Substitutions in a nanobody against an ABM domain protein

The starting design was a 121-residue nanobody (VHH) lying across a mostly helical surface of an ABM domain-containing protein from Chloroflexota. All structures and binding effects here were computed, and none was measured. Numbering runs sequentially along each chain rather than following an antibody scheme.

Target: MPIYKTARFQVREDAIEIAKVAIETFVATVKAKEPKTLYYTSWQERDGPSRFLHHFAFEDEVAEQFHRETEWVQEFVSILYPTLVSDGVEFIDYIAVATTQR

Starting nanobody: QVQLVESGGGLVQAGGSLRLSCTASGYSLSDLGLAWYRQAPGKERELVAAISPLGTTAYADSVKGRFTISRDNTKNTVSLQMDSLKPEDTAVYYCNAFRFDLRTYTLESFWGQGTQVTVSS

Computed backbone of the complex, before any changes:
């Protein structure tokens, strides 16, 4: 059963570019190295550019556990977290209802 | 209990150099993300530089090319080499160490007391 998650966070205004570069590198690495991560999408709010939403999915719980334990996730969080306004990221799990994606 | 102690601040002329150091006691830094922040009077604290456990670095645009963050896990230390200093770099500099546990979604963060850097024109 696929695992669907979001991560929501706010970046310090003076660190938005650091966060975006780290995100771009991280997502490229996930694309290249995590074939069982079904997708990983980063969105920046248009009217609140310090606020970000990551929407991602794993094939199953084994794929999610693999993702959590990779060195590139740890490297990413180590650069991202200093850029955040608060000391947390809001993670929420979802159940799929409908999608236009195949 | 974790204690971070910064050193190396002081007064320097514009164009000069300083090296900040932050040493931890009571805990190993080797698995932690490490960062330097600064806060000038009347301004919000800002990120200066960050370094990951494996040595990946990131820098604020205002210091890129002039500042270098490094870590020495054998001495339990994070450093900031500051070259080509400008009056705008005047601030209190803080070191920060943190760990985010992805299994429990908890952040543990430790801060030093800060060291003053003053750059005269």
């Amino acid at each position: 059963m696929p695992i669907y998650k979001t991560a929501r966070f706010q970046v310090r205004e003076d660190a938005i570019e650091i966060a975006k570069v780290a995100i771009e590198t991280f997502v490229a690495t996930v694309k290249a190295k995590e074939p069982k991560t079904l997708y990983y999408t980063s969105w920046q709010e248009r009217d609140g550019p310090s606020r970000f939403l990551h929407h991602f999915a794993f094939e199953d719980e084994v794929a999610e556990q693999f993702h959590r334990e990779t060195e590139w996730v740890q490297e990413f969080v180590s650069i991202l977290y200093p850029t955040l306004v608060s000391d947390g990221v809001e993670f929420i799990d979802y159940i799929a209802v409908a999608t236009t994606q195949r | 209990q974790v204690q971070l102690v910064e050193s190396g601040g002081g007064l320097v002329q514009a164009g000069g150099s300083l090296r900040l150091s932050c040493t931890a006691s009571g805990y190993s830094l080797s698995d932690l993300g490490l960062a330097w922040y600064r806060q000038a009077p009347g301004k919000e604290r800002e990120l200066v530089a960050a370094i990951s456990p494996l040595g990946t670095t990131a820098y604020a645009d205002s210091v890129k090319g002039r500042f270098t963050i490094s870590r020495d896990n054998t001495k339990n230390t994070v450093s900031l080499q500051m070259d080509s200093l400008k009056p705008e770099d005047t601030a209190v500099y803080y070191c920060n160490a943190f760990r985010f546990d992805l299994r429990t979604y908890t952040l543990e963060s430790f801060w030093g007391q800060g060291t003053q850097v003053t750059v005269s024109s």

The binder's framework residues Tyr37 and Leu47 sat against target Pro82. In CDR2, Ser52, Thr56 and the Leu54 backbone hydrogen-bonded to target Glu75, while CDR3 reached target Arg68, Tyr81 and Phe91. Each round altered the incumbent, the best binder so far, and was compared with it.

Round 1 tried R99Y in CDR3, where the arginine had no lasting target contact. The predicted interaction was roughly preserved, and the starting design stayed. The tyrosine only grazed target Gln74, probably too lightly to matter.

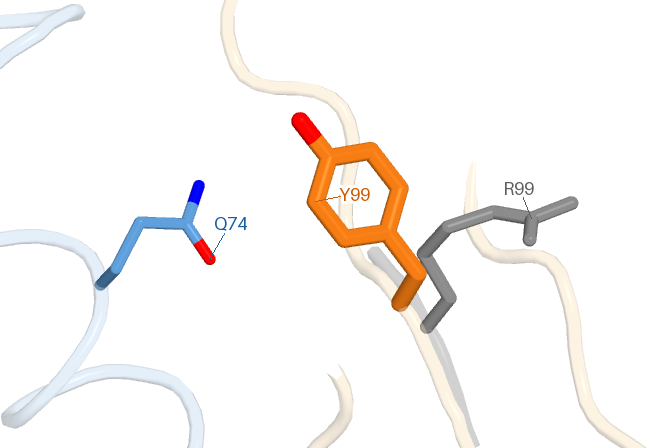
R99Y near target Gln74, with the old side chain gray, the new one orange and the target blue. Only one of the repeated predictions is pictured each time, with dashes for its possible hydrogen bonds; the text follows the consensus of the predictions, so the two can differ.

Round 2 tried A50W/L102D. Ala50 in CDR2 rested on target Pro82, and Leu102 in CDR3 brushed target Arg68 and Val73. Predicted affinity fell sharply, and the variant could not be placed reliably. Tryptophan may have overfilled an alanine-sized space, though the aspartate could also have contributed.

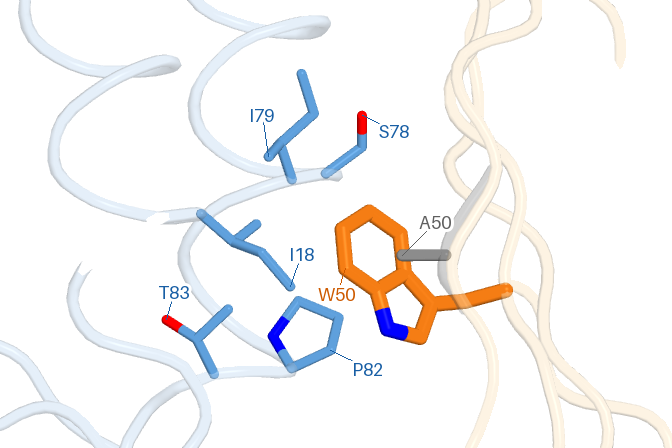
A50W with target Ile18, Ser78, Ile79, Pro82 and Thr83.

Round 3 tried S52R/L102I, replacing a serine bonded to target Glu75 and the same lightly engaged leucine. Against the incumbent, modelled affinity was far lower, with no dependable pose. Arginine complements glutamate in charge, but may have been too long for the serine's spot.

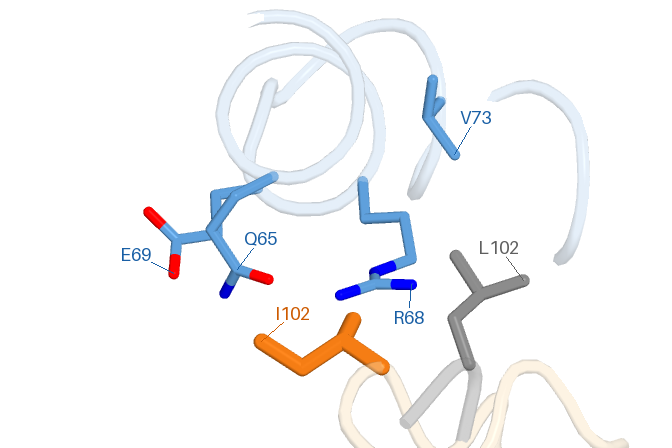
L102I with target Gln65, Arg68, Glu69 and Val73.

Round 4 tried P53W/T56R in CDR2. Pro53 skimmed target Glu75 and Ser78, and Thr56 hydrogen-bonded to that glutamate. Grafting the pair on greatly loosened the predicted grip and left the pose uncertain. Either bulky residue could have disrupted the loop's fit.

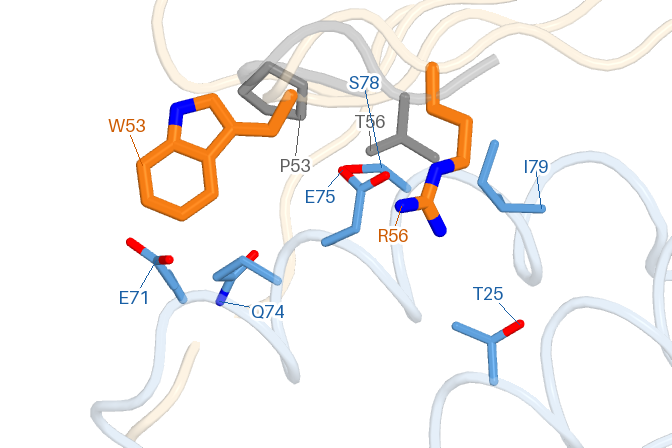
P53W/T56R with target Glu71, Gln74, Glu75, Ser78 and Ile79.

Round 5 tried S28T/P53I. Ser28 in CDR1 had no steady contact, and Pro53 only marginal ones. The pair seemed to diminish predicted affinity. Thr28 stayed uninvolved, while Ile53 met target Gln74 and Ser78 and made backbone hydrogen bonds to Glu75 and Ser78. However, binder Leu47 and Ala58 lost target Thr83 and Ile79, respectively, so the local gains may have shifted the binder's seating.

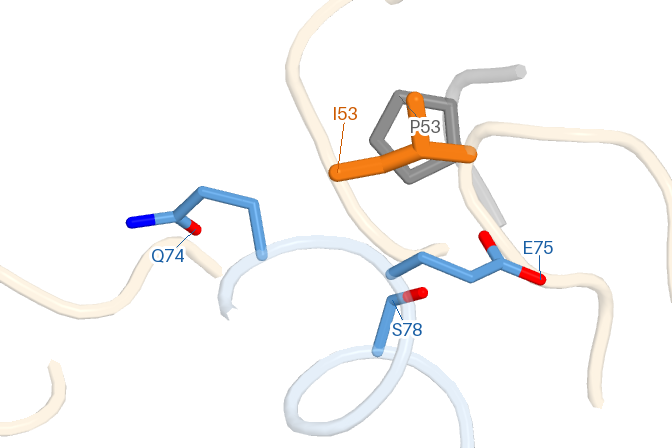
P53I with target Gln74, Glu75 and Ser78.

Round 6 tried F100G, at a CDR3 ring lying against target Tyr81 and Phe91. This binder was predicted to underperform the incumbent badly. Glycine hardly reached target Gln74 and Val77, and binder contacts with target Pro82 and Thr83 were lost too. Removing the ring probably cost hydrophobic burial and made the loop floppier.

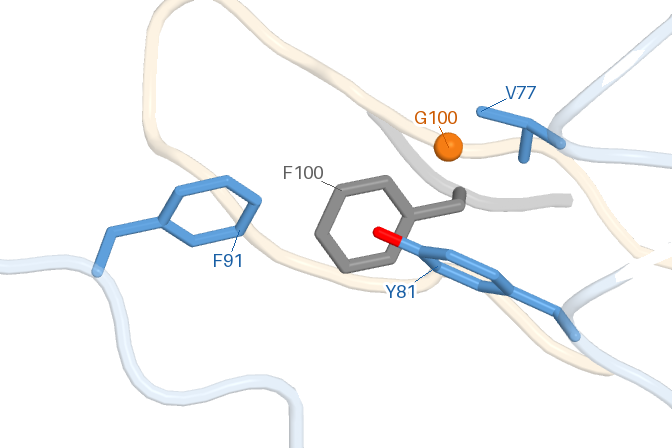
F100G with target Val77, Tyr81 and Phe91.

Round 7 tried L107V in CDR3, where leucine leaned on target Asp87. The modelled interaction was strengthened, and this became the incumbent. Valine settled against target Tyr81, and binder Phe100 gained target Val77. An aromatic ring was plausibly a better partner for a nonpolar side chain than a carboxylate.

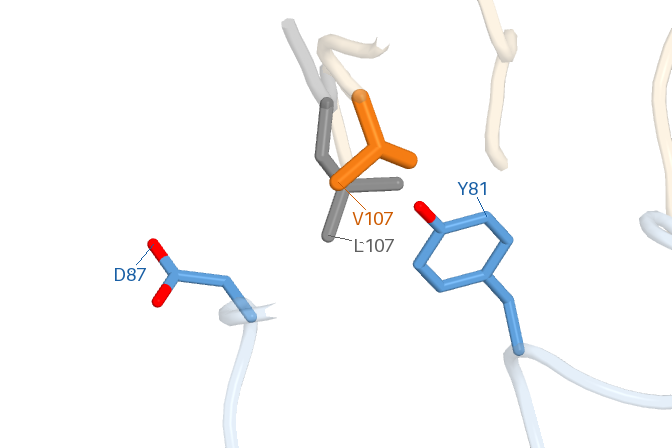
L107V with target Tyr81 and Asp87.

Round 8 tried F98L/L102G in CDR3. Phe98 touched target Ser78, Tyr81 and Pro82, and Leu102 now lay against target Arg68, Val73 and Val77. Predicted affinity went up, and both substitutions were kept. Leu98 retained only Tyr81, and Gly102 just skirted target Gln65, Arg68 and Glu69. Binder Tyr105 lost its hydrogen bond to Arg68, but Phe100 reached target Val73 and the Asp31 backbone bonded to target Gln74. Less bulk may have let the loops settle, though neither substitution was tested alone.

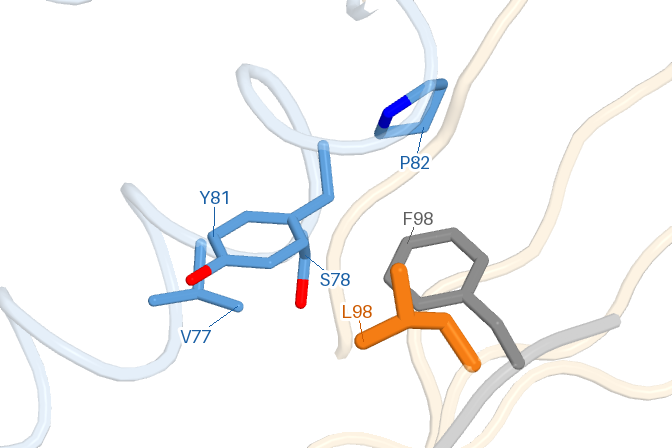
F98L with target Val77, Ser78, Tyr81 and Pro82.

Round 9 tried L29F/Y105W. Leu29 in CDR1 had no stable contact, while Tyr105 in CDR3 rested against target Arg68 and Phe91. Computed affinity was higher than the incumbent's, and the variant replaced it. Trp105 kept both partners, added target Val73 and Val77, and hydrogen-bonded to target Tyr81. The broader indole was the likelier cause, although Phe29, still out of contact, could have acted indirectly.

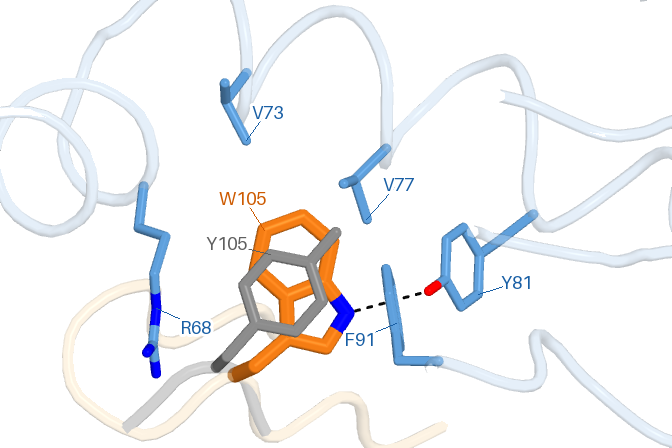
Y105W with target Arg68, Val73, Val77, Tyr81 and Phe91.

Round 10 tried L54R in CDR2, where leucine lay across target Glu71 and Glu75. The predicted grip was essentially unchanged, so the incumbent stayed. Arginine kept those contacts and the backbone bond to Glu75, and added a salt bridge to Glu71. Exposed salt bridges often barely repay the cost of shedding water, which may have applied here.

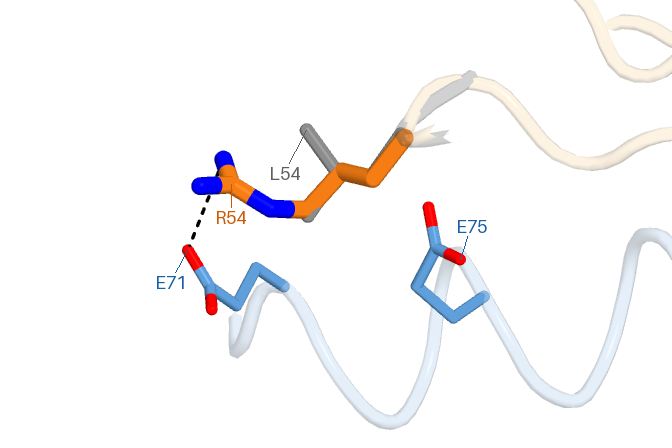
L54R with target Glu71 and Glu75.

Round 11 tried A50F/G102L. Ala50 now only brushed target Ser78, Ile79 and Pro82, and the Gly102 backbone hydrogen-bonded to target Arg68. The pair appeared to cut predicted affinity severely. Phe50 pressed against target Ile18, Ile79 and Pro82, while Leu102 touched Arg68 and Glu69 without the backbone bond. Binder Tyr37, Arg45 and Leu47 each lost a contact, suggesting that the ring wedged the framework away.

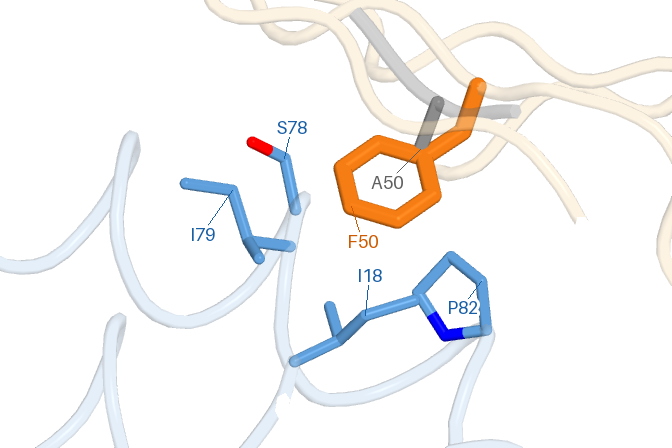
A50F with target Ile18, Ser78, Ile79 and Pro82.

Round 12 tried G102R/W105Y, changing the glycine bonded to target Arg68 and the tryptophan spanning target Arg68, Val73, Val77, Tyr81 and Phe91. The incumbent was predicted to outbind this variant. Tyr105 held only Arg68 and Phe91, and Arg102 met Arg68 and Glu69 but lacked the backbone bond. Either loss could have been responsible.

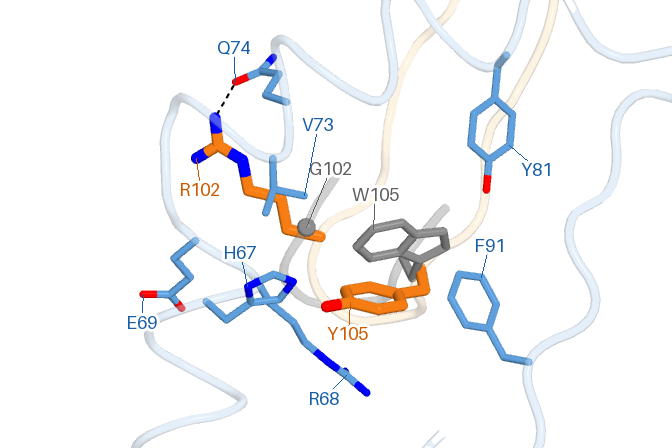
G102R/W105Y with target Arg68, Glu69, Val73, Tyr81 and Phe91.

Round 13 tried G33E/T56D. Gly33 in CDR1 grazed target Ser78, and Thr56 hydrogen-bonded to target Glu75. The computed interaction was greatly weakened, with no credible placement. Two new acids near Glu75 could have been repelled, or Glu33 may have lacked room.

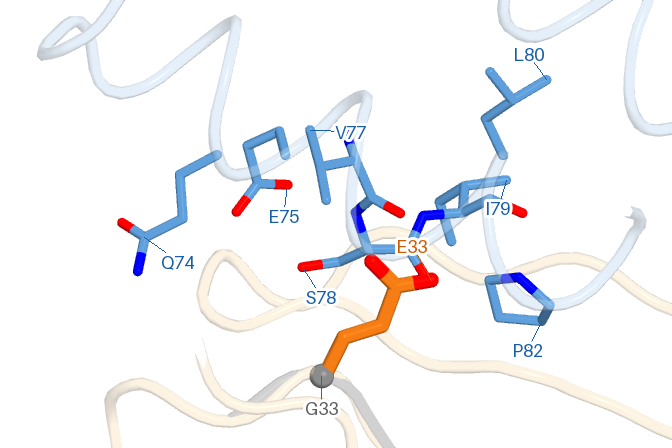
G33E laid onto the earlier design's pose, with target Gln74, Glu75, Val77, Ser78 and Ile79.

Round 14 tried L54F/L98Y, at leucines touching target Glu71 and Glu75, and target Tyr81, respectively. Predicted affinity dropped steeply. Phe54 stayed against the glutamates but lost the backbone bond. Tyr98 left Tyr81 for target Ser78 and Pro82, hydrogen-bonding to the Ser78 backbone, and binder Trp105 lost target Val77 and its bond to Tyr81. The added bulk may have unseated both loops.

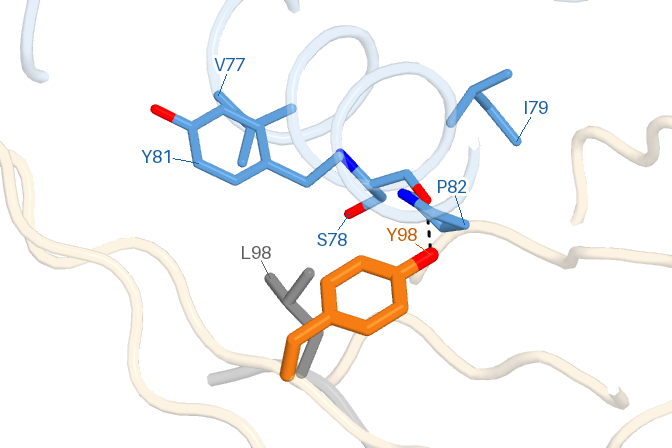
L98Y with target Val77, Ser78, Ile79, Tyr81 and Pro82.

Round 15 tried T104Y in CDR3, where threonine just reached target Arg68. Modelled affinity was similar to the incumbent's, and the substitution was not kept. Tyrosine made equally faint contact, suggesting a peripheral position.

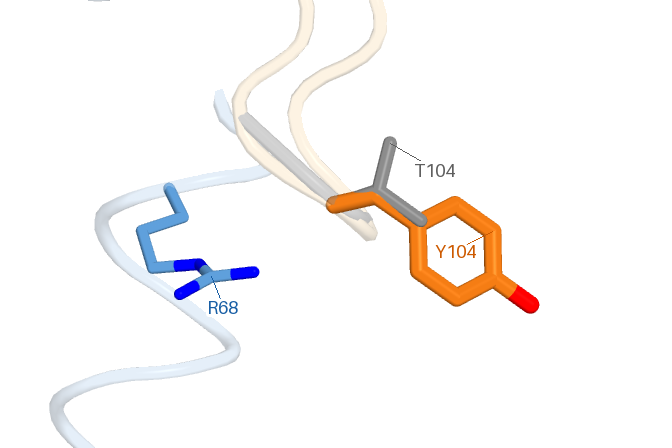
T104Y with target Arg68.

Round 16 tried S52R/G102E. Ser52 hydrogen-bonded to target Glu75 and nestled against Ile79, while Gly102 held target Arg68 through its backbone. Adding the pair drastically loosened the predicted grip, and no reliable pose emerged. This echoed round 3 and again suggested crowding by Arg52, although position 102 changed both times.

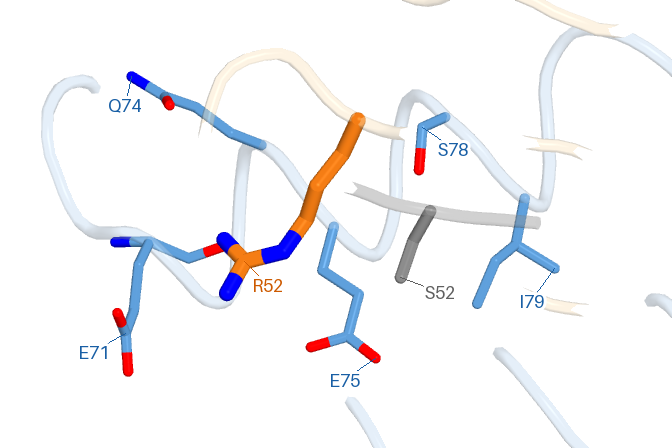
S52R with target Glu71, Gln74, Glu75, Ser78 and Ile79.

Round 17 tried W105Y/V107L, restoring the starting residues in place of the broadly engaged tryptophan and the valine on target Tyr81. The pair seemed to lower predicted affinity. Tyr105 again held only target Arg68 and Phe91. Leu107 still touched Tyr81, but binder Leu98 no longer did, and binder Tyr37 lost its bond to the target Pro82 backbone. A new salt bridge from binder Glu44 to target Arg12 apparently did not compensate.

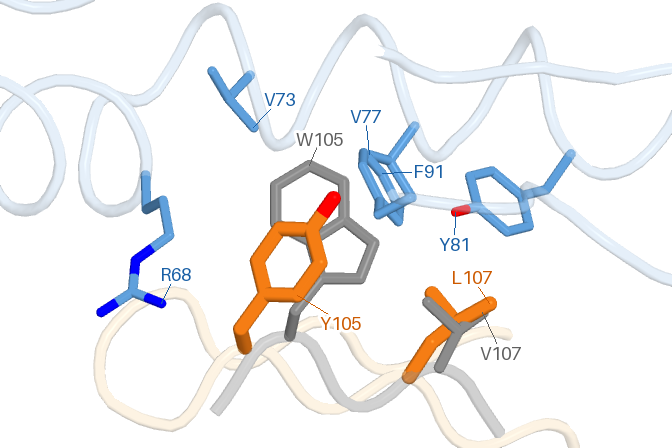
W105Y/V107L with target Arg68, Val73, Val77, Tyr81 and Phe91.

Round 18 tried L98P/T104D. Leu98 rested on target Tyr81, and Thr104 skimmed target Arg68. This binder was predicted to fall short of the incumbent. Pro98 touched Tyr81 and Pro82, and Asp104 remained marginal despite its complementary charge. Binder Asp31 and Pro53 lost target Gln74, and Trp105 lost target Val73, perhaps because proline altered the path of CDR3.

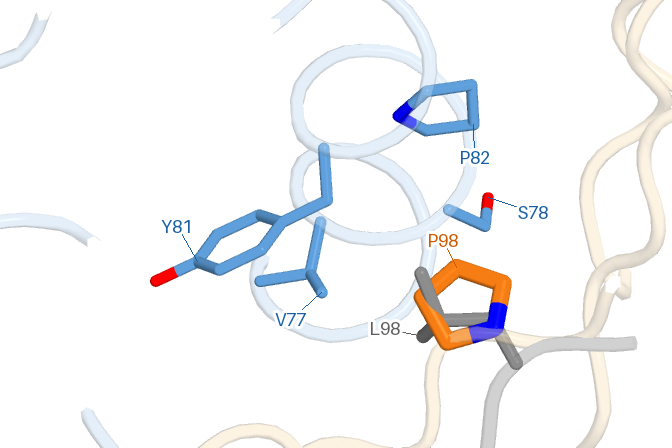
L98P with target Val77, Ser78, Tyr81 and Pro82.

The best design overall came from round 9 and carried L29F/F98L/L102G/Y105W/L107V. It was predicted to bind far better than the starting design, with a confidently modelled interface.

Final nanobody: QVQLVESGGGLVQAGGSLRLSCTASGYSFSDLGLAWYRQAPGKERELVAAISPLGTTAYADSVKGRFTISRDNTKNTVSLQMDSLKPEDTAVYYCNALRFDGRTWTVESFWGQGTQVTVSS

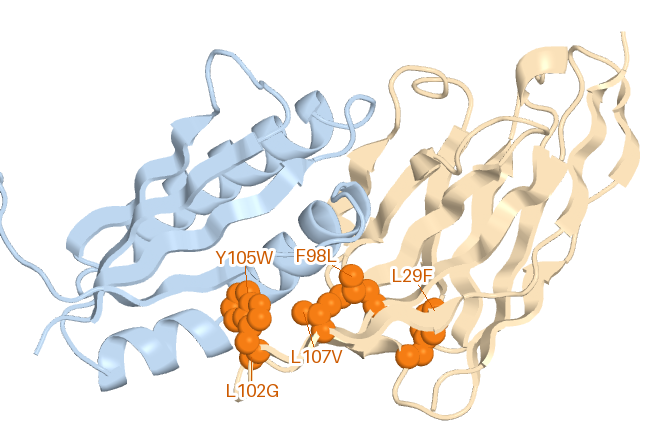
The final complex, with the target pale blue, the binder pale orange and side chains that differ from the start as orange spheres.

For this target, the predictions favored nonpolar coverage of its Val73, Val77, Tyr81 and Phe91: large rings at binder positions 100 and 105, flanked by the smaller Leu98 and Val107. Glycine at binder 102 went with a backbone bond to target Arg68. Around target Glu75, they favored keeping the binder's small hydroxyl residues Ser52 and Thr56, with Pro53 and either leucine or arginine at 54. Binder Tyr37 and Leu47 anchored the framework on target Pro82, while positions 99 and 104 accepted tyrosine without benefit.

The predictions argued most directly against stripping the ring from binder Phe100. They also disfavored bulk at binder 50, 52 and 53, tyrosine or proline at 98, and charge at 33 or 56, though all of that evidence came from paired substitutions. New contacts were a poor guide when established ones were lost along the way.